# Fitting a minibinder to a Colwellia helix-hairpin-helix protein

The target is a helix-hairpin-helix domain-containing protein from Colwellia, possibly a single domain of it: MIKFSKILLVCLTFTFASLSFAESAGGNDPNANVNQVDERIDINHADIKTLSLLKGIGMKKAAAIVKYRNENGKFISVEDLLNVTGIGEQILALNKSKLTI

The starting design is an 88-residue minibinder: DLKFIIKILKFDIKLIKDIADEQEKENKGNKEKQKTIKEIKEIIEDLEDIIKILEEMVKKKGNENDIASLIEFIMETLAPLVIALANL

Structure prediction before any mutation:
């Protein structure tokens, strides 16, 4: 079946991408700062996975937060999230108590 | 090197999308499979948008840790989609 041929091809290329990525990332072991667990989510350092756990913030909005801080520099306040596309006052209010900088 | 990894991820997303479209047509009368396929297609659309963000970050030489986290997130999201499509 054509389906199985395409799935096999995805698995093959995915495995190759995973191996290439591991070689590129293998020189760093960034454990020191990420081991510090806080109930609040630091919007300047949280990864996309952590940001996507926020209420009303899915994969796209979490990626937009990461994009914004890369292009514009660190957030100065939690209210600066309003500058991110798709994040309005309602979403900010839902999450404000869980956020820090 | 990062451009190559991104090319592979884009290729895989396109193939997964093609498989989902084919399975949607082959399983028209199956409500359970249609629901699963719809969920898969929604995730695919989100991944396409995230790939565009990743490409811009690489082009603008964004934070290396953020780029790596984004790539890892895409890979972690793709693997379950492949499994779900294989089990249809």
């Amino acid at each position: 079946m054509i389906k199985f041929s395409k799935i096999l091809l995805v698995c093959l290329t995915f495995t190759f991408a995973s191996l290439s990525f591991a070689e590129s990332a293998g020189g760093n072991d960034p454990n020191a700062n990420v081991n510090q667990v806080d109930e609040r989510i630091d919007i300047n350092h949280a990864d996309i996975k952590t940001l996507s756990l926020l209420k009303g913030i899915g994969m796209k909005k979490a990626a937009a937060i990461v994009k914004y801080r890369n292009e514009n520099g660190k957030f100065i306040s939690v209210e600066d999230l309003l500058n991110v596309t798709g994040i309005g006052e309602q979403i900010l209010a839902l999450n404000k108590s869980k956020l820090t900088i | 090197d990062l451009k190559f990894i991104i090319k592979i991820l884009k290729f895989d997303i396109k193939l997964i999308k093609d498989i989902a479209d084919e399975q949607e047509k082959e399983n028209k009368g199956n409500k359970e499979k249609q629901k699963t396929i719809k969920e898969i297609k929604e995730i695919i659309e989100d991944l396409e948008d995230i790939i565009k963000i990743l490409e811009e970050m690489v082009k603008k030489k964004g934070n290396e840790n953020d780029i790596a986290s984004l790539i890892e997130f895409i890979m972690e999201t793709l693997a379950p989609l492949v499994i779900a499509l294989a089990n249809l």

The site has two parts. Binder helices 1 and 3 meet the target's largely hydrophobic N-terminal stretch, from K3 to F21. Helices 2 and 3 face a patch around target I48 and M59, bordered by lysines, R69, N70 and E71.

All structures and binding changes here are calculated, and only experiments could confirm them. Edits are always to the binder, and each mutant is built from and compared with the current lead, initially the starting design.

## Helix 1 and the neighbouring helices

What do D18->E in helix 1 and L70->I in helix 3 do? Predicted affinity rises. Binder D18 only grazes target K6, whereas E18, one carbon longer, forms a salt bridge with it. I70 rests against target I48 as the leucine did. The added reach is a plausible cause, though neither edit is tested alone. Both carry forward in the current lead.

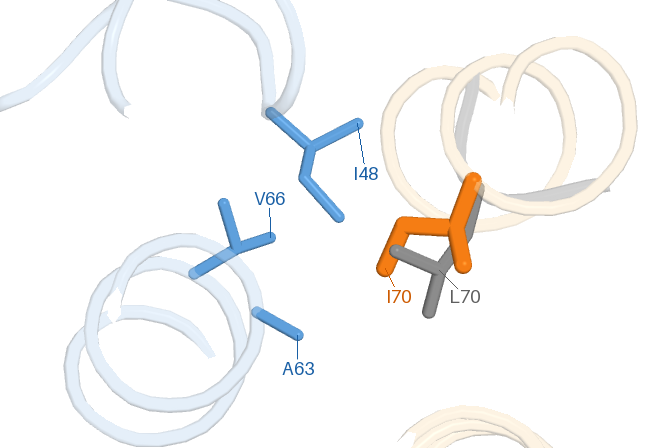
L70->I beside target I48, A63 and V66, with the old side chain gray, the new one orange and target residues blue. The close-ups each come from a single predicted structure, whose polar contacts are dashed; the discussion ignores those that don't recur across predictions.

How does a mutant with D12->W, E56->Y and M75->F fare? Predicted affinity falls sharply. W12 touches target T13, F14 and A17 but loses the aspartate's hydrogen bonds to T13 and the F14 backbone. Y56 gives up a salt bridge to target K67, and F75 no longer touches target S18. Binder F4, I5 and I8 also lose contacts, suggesting that the rings disturb helix 1. The current lead stays.

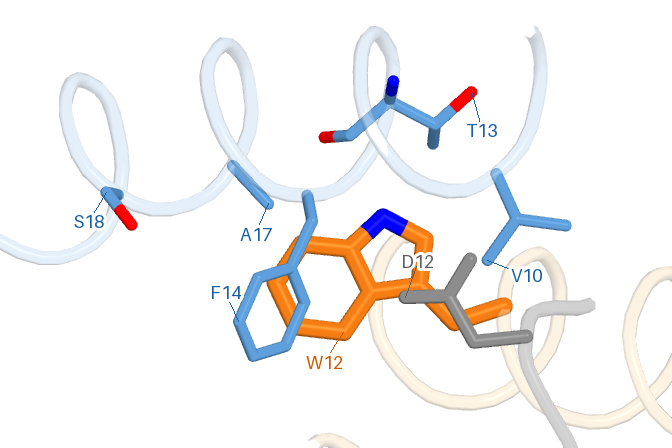
D12->W with target V10, T13, F14, A17 and S18.

What follows from D12->E in helix 1 and T77->V in helix 3? Predicted affinity is about the same. E12 keeps the hydrogen bonds to target T13 and the F14 backbone, so either acid seems to serve. V77, like the threonine, only brushes target M59. Neither edit is kept.

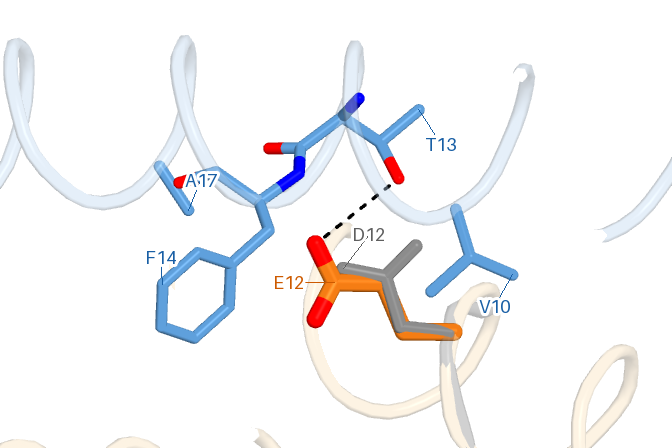
D12->E with target V10, T13, F14 and A17.

What about E56->G in helix 2, with D66->S and E76->W in helix 3? Predicted affinity falls steeply, and the mutant cannot be placed reliably on the target. In the current lead, binder E56, D66 and E76 form salt bridges with target K67, R69 and K49, respectively. Removing these acids probably costs that pairing, and glycine may also loosen helix 2. The mutant is set aside.

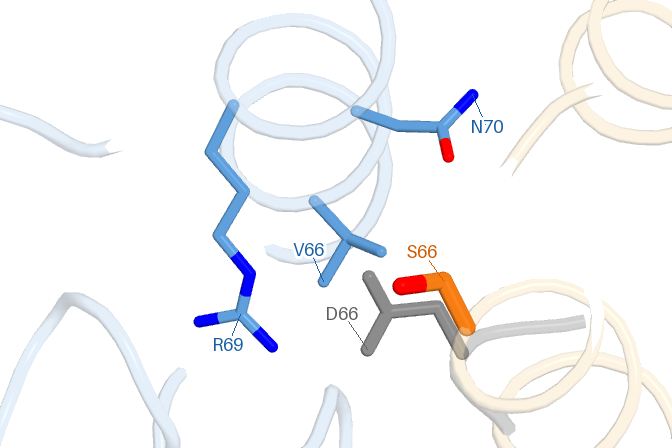
D66->S with target V66, R69 and N70.

How do F11->W and I19->M, both in helix 1, affect the design? Predicted affinity hardly moves. W11 stays against target T13 but loses the phenylalanine's contact with L9, while M19 covers target K6 and I7 as isoleucine did. Both positions appear to tolerate another hydrophobic shape, and the current lead is unchanged.

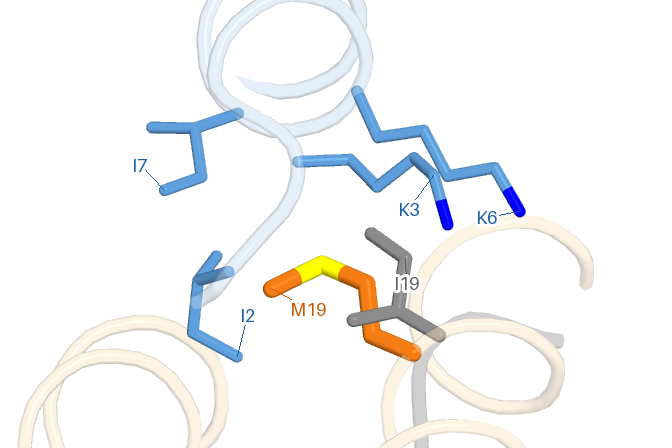
I19->M with target I2, K3, K6 and I7.

What happens with L15->E in helix 1 and L78->I in helix 3? There is little change in predicted affinity. Binder L15 touches target K6, L9 and V10, and E15 retains only V10. Meanwhile I78 sits more firmly against target F14 than the leucine did, and binder A79 joins it. The loss and gain may offset each other. Neither edit is adopted here.

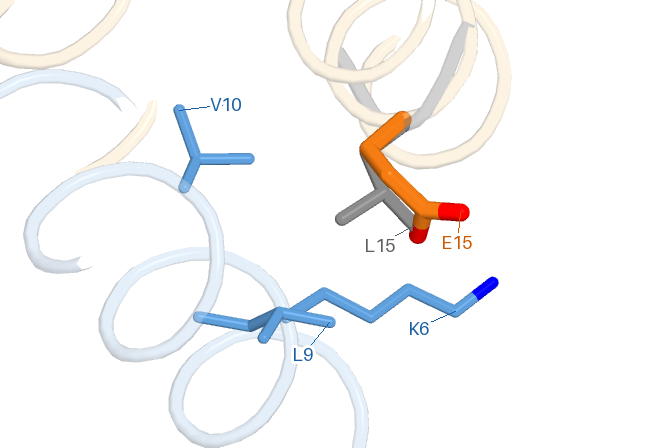
L15->E with target K6, L9 and V10.

## Around target F21

What comes of N63->T in the loop before helix 3, with I71->Y and M75->L in that helix? Predicted affinity drops a long way, leaving no dependable model of the complex. In the current lead, binder N63 makes a backbone hydrogen bond with target N70, I71 touches target F21, and M75 lies against target F14, S18 and F21. Tyrosine may crowd F21, or threonine may reshape the loop, but the causes cannot be separated. The current lead holds.

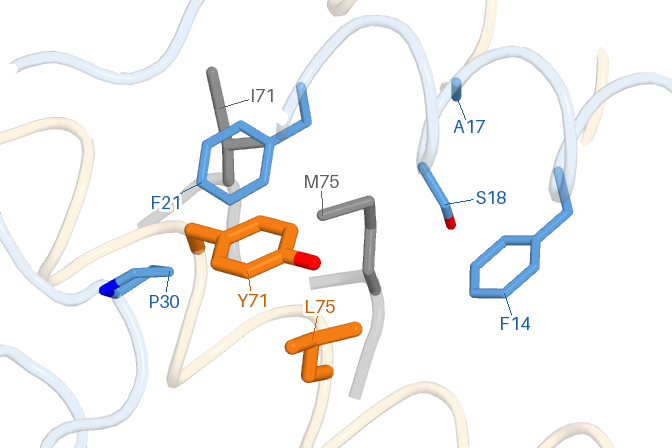
M75->L and I71->Y laid onto the earlier design's pose, with target F14, A17, S18, F21 and P30.

Where do Q23->E in helix 1 and A68->Y in helix 3 take the design? Predicted affinity stays roughly level. E23 adds a salt bridge to the glutamine's contact with target K3. Y68 extends beyond target F21 to S24 and A25 and hydrogen-bonds to the S24 backbone. These extra contacts bring no clear benefit, perhaps because water competes for them, and the edits are not retained.

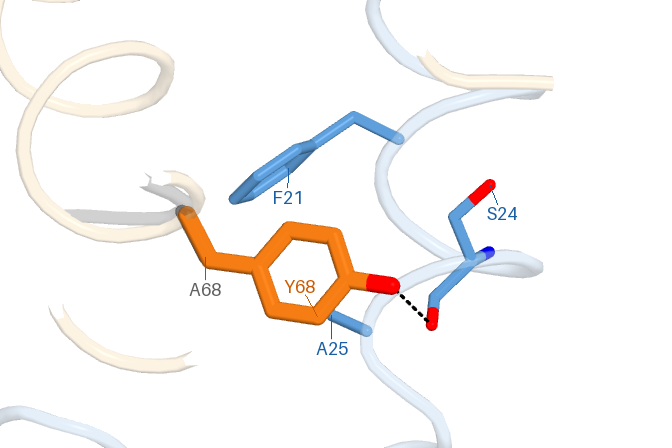
A68->Y with target F21, S24 and A25.

And if Q23->E comes with D66->W and E72->V in helix 3? Predicted affinity falls heavily, and no binding arrangement emerges with any certainty. Q23->E was tolerated in the previous mutant, so suspicion rests on its companions. Tryptophan cannot replace binder D66's salt bridge to target R69, and valine puts a branched side chain, less suited to helices, beside target F21. The current lead remains.

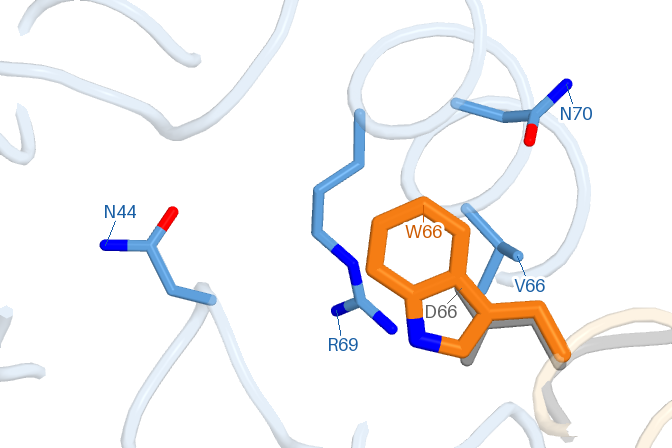
D66->W with target N44, V66, R69 and N70.

What is the effect of M57->Y in helix 2, with E72->M and F73->A in helix 3? A large fall in predicted affinity results, and the binder's placement is uncertain. In the current lead, M57 touches target K67 and N70, E72 touches target F21, and F73 spans target I48, K49 and M59. Alanine would leave much of that last patch uncovered, a likely contributor. The edits are dropped.

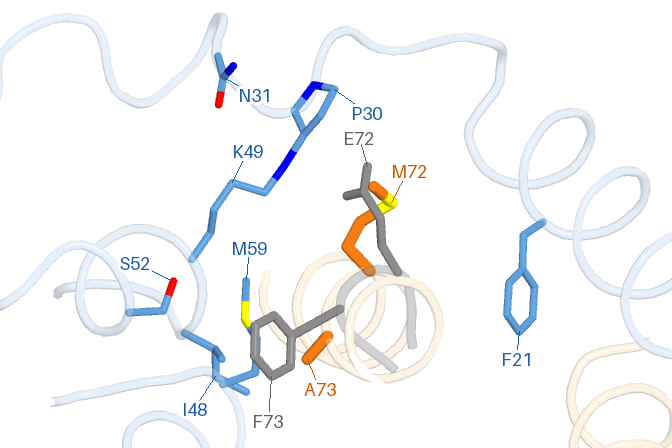
F73->A and E72->M with target F21, P30, N31, I48, K49, S52 and M59.

How do E48->Q and I50->V in helix 2 perform with E72->A in helix 3? Predicted affinity goes up. Binder position 48 has no lasting target contact before or after. V50 keeps target M59 and A63 but releases K60, and binder L47 regains contact with M59. A72 still touches target F21, now without a charge beside the ring. Smaller side chains may let the surfaces settle together, though no edit can be credited alone. This mutant becomes the current lead.

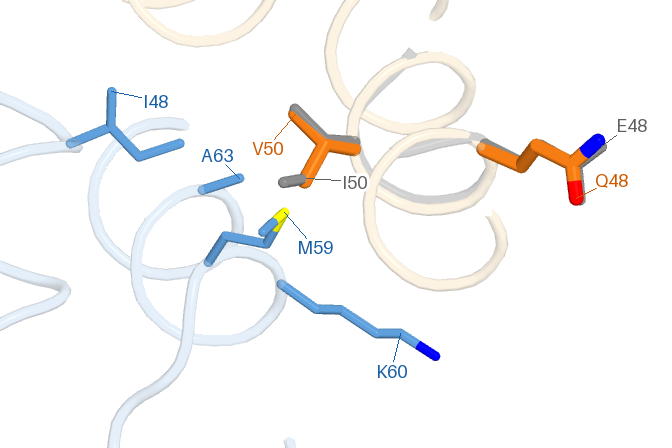
I50->V and E48->Q with target I48, M59, K60 and A63.

## The polar borders

What do E22->T, K60->I and D66->N, one in each helix, produce? Predicted affinity falls markedly. T22 loses the salt bridge to target K6, and I60 touches target E71 without pairing with its charge. N66 preserves contact with target V66 and the hydrogen bond to N70, but loses the bridge to R69. With the shape at position 66 nearly unchanged, the result suggests that charge matters along these borders. The current lead is retained.

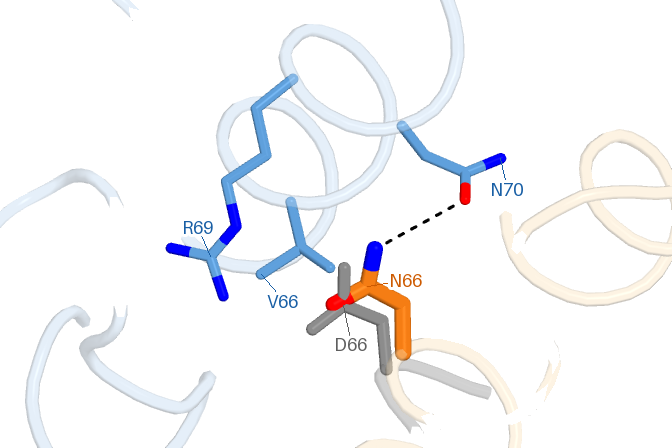
D66->N with target V66, R69 and N70.

How does the binder respond to I5->L, N63->Y and E76->W? Predicted affinity is much lower. In helix 1, L5 trades target S20 for A17 while keeping F21, and binder D1 and L2 lose their contacts. Y63 leans on target N70 without the loop's backbone hydrogen bond. W76 merely skims target K49, where glutamate made a salt bridge. Bulk seems a poor substitute for these polar links, and the mutant is discarded.

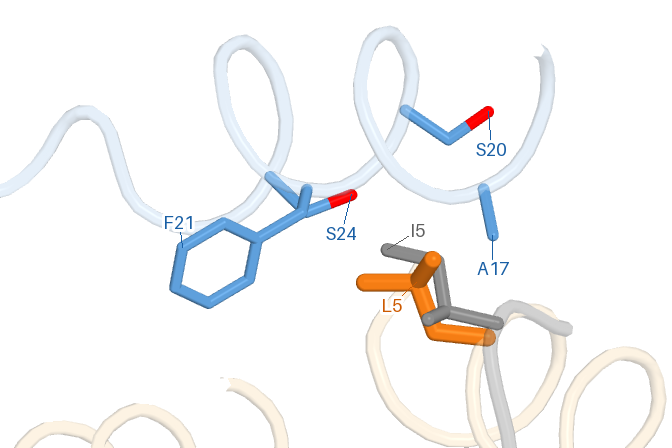
I5->L with target A17, S20, F21 and S24.

What about F4->E and E22->A in helix 1, with F73->T in helix 3? Predicted affinity falls. E4 loses the ring's contact with target F16, and A22 cannot bridge to target K6. T73 still reaches target I48 and M59 but not K49. Each edit removes an interaction, so all may contribute. None carries forward.

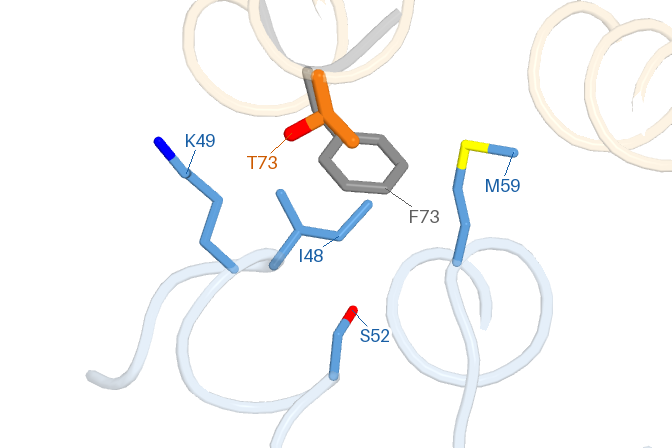
F73->T with target I48, K49, S52 and M59.

## Along the target's N-terminal helix

What results from Q23->E in helix 1, with A68->R and M75->L in helix 3? Predicted affinity is essentially unchanged. E23 again pairs with target K3, and R68 hydrogen-bonds to target S24. L75 retains target F14, S18 and F21 but loses A17. Leucine is tolerated here, which suggests that N63->T or I71->Y mattered more in the earlier mutant containing it. The current lead stands.

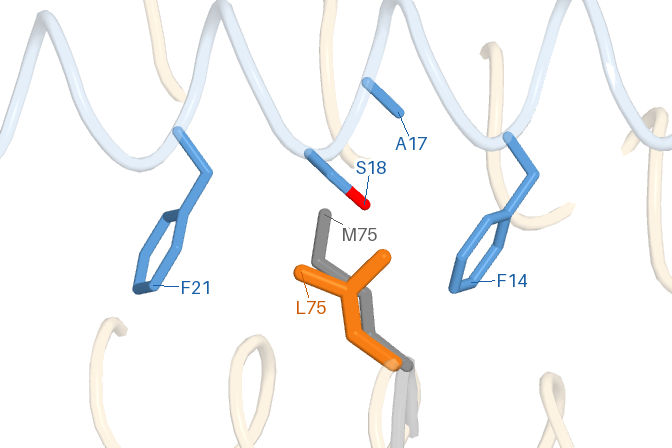
M75->L with target F14, A17, S18 and F21.

How do L15->E in helix 1 and A68->E and V82->I in helix 3 work together? Predicted affinity rises. E15 keeps target V10 and loses L9, while E68 touches target F21 as alanine did. Binder V82 only skirted target I7, V10 and C11, but the larger I82 nestles against V10 and F14. Binder L9 and A86 also gain contacts with target F14 and I7, respectively. Fuller hydrophobic contact is a plausible explanation, though V82->I is not isolated. All three edits enter the current lead.

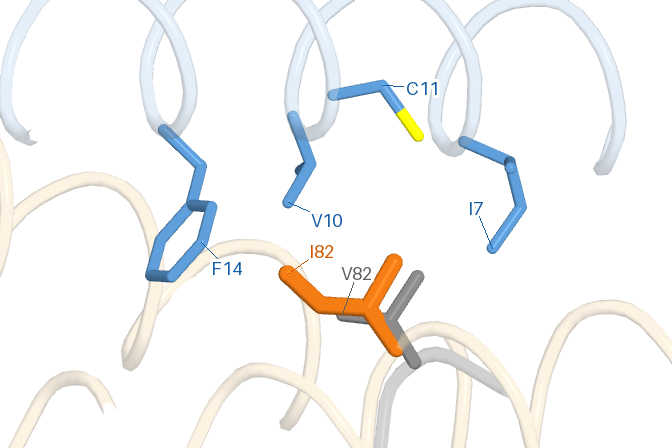
V82->I with target I7, V10, C11 and F14.

What do I5->H and Q23->E in helix 1 do alongside G62->Y in the loop before helix 3? Predicted affinity declines. H5 keeps target S20 and F21 and adds a hydrogen bond to the A17 backbone. E23 bridges to target K3, and Y62, where glycine scarcely touched, meets target N70 and hydrogen-bonds to E71. However, binder L2 and L9 lose target F21 and F14, which may outweigh the polar gains. The edits are not kept.

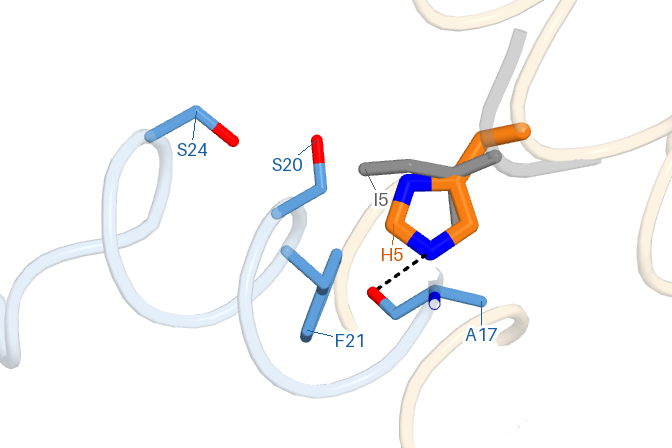
I5->H with target A17, S20, F21 and S24.

## What the target asks of a binder

The best design carries L15->E, D18->E, E48->Q, I50->V, A68->E, L70->I, E72->A and V82->I, and its predicted affinity is far above that of the start: DLKFIIKILKFDIKEIKEIADEQEKENKGNKEKQKTIKEIKEIIEDLQDVIKILEEMVKKKGNENDIESIIAFIMETLAPLIIALANL

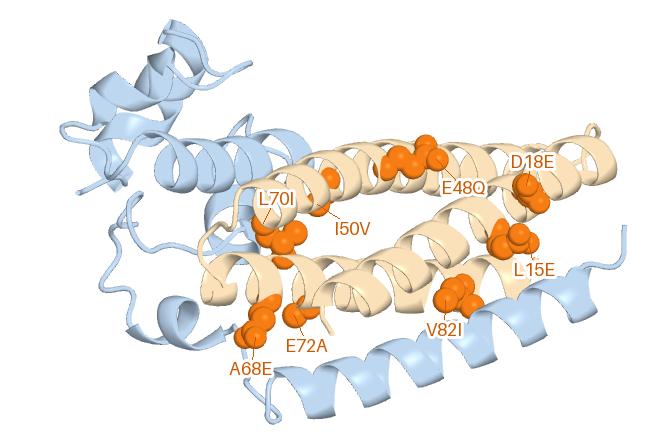
The whole final complex, with the target pale blue, the binder pale orange and side chains that differ from the start as orange spheres.

The predictions favor hydrophobic cover along the target's N-terminal helix: binder F4 on target F16, I5 and I71 on F21, methionine or leucine at 75 between F14 and F21, and I82 against V10 and F14. On the second patch, they favor binder F73 across target I48, K49 and M59. Small side chains at binder 50 and 72 accompany a predicted gain.

Around these surfaces, the predictions favor matched charges: binder E18 and E22 with target K6, E56 with K67, D66 with R69, E76 with K49, and binder K60 with target E71. Position 12 suits an acid that hydrogen-bonds to target T13, and the loop is best left with G62 and N63.

They argue against neutralizing those charges, replacing the acids with large rings, or shrinking F73. Extra polar contacts from binder 23 and 68 bring no evident gain. Since every mutant combines edits, each single-position preference remains an inference.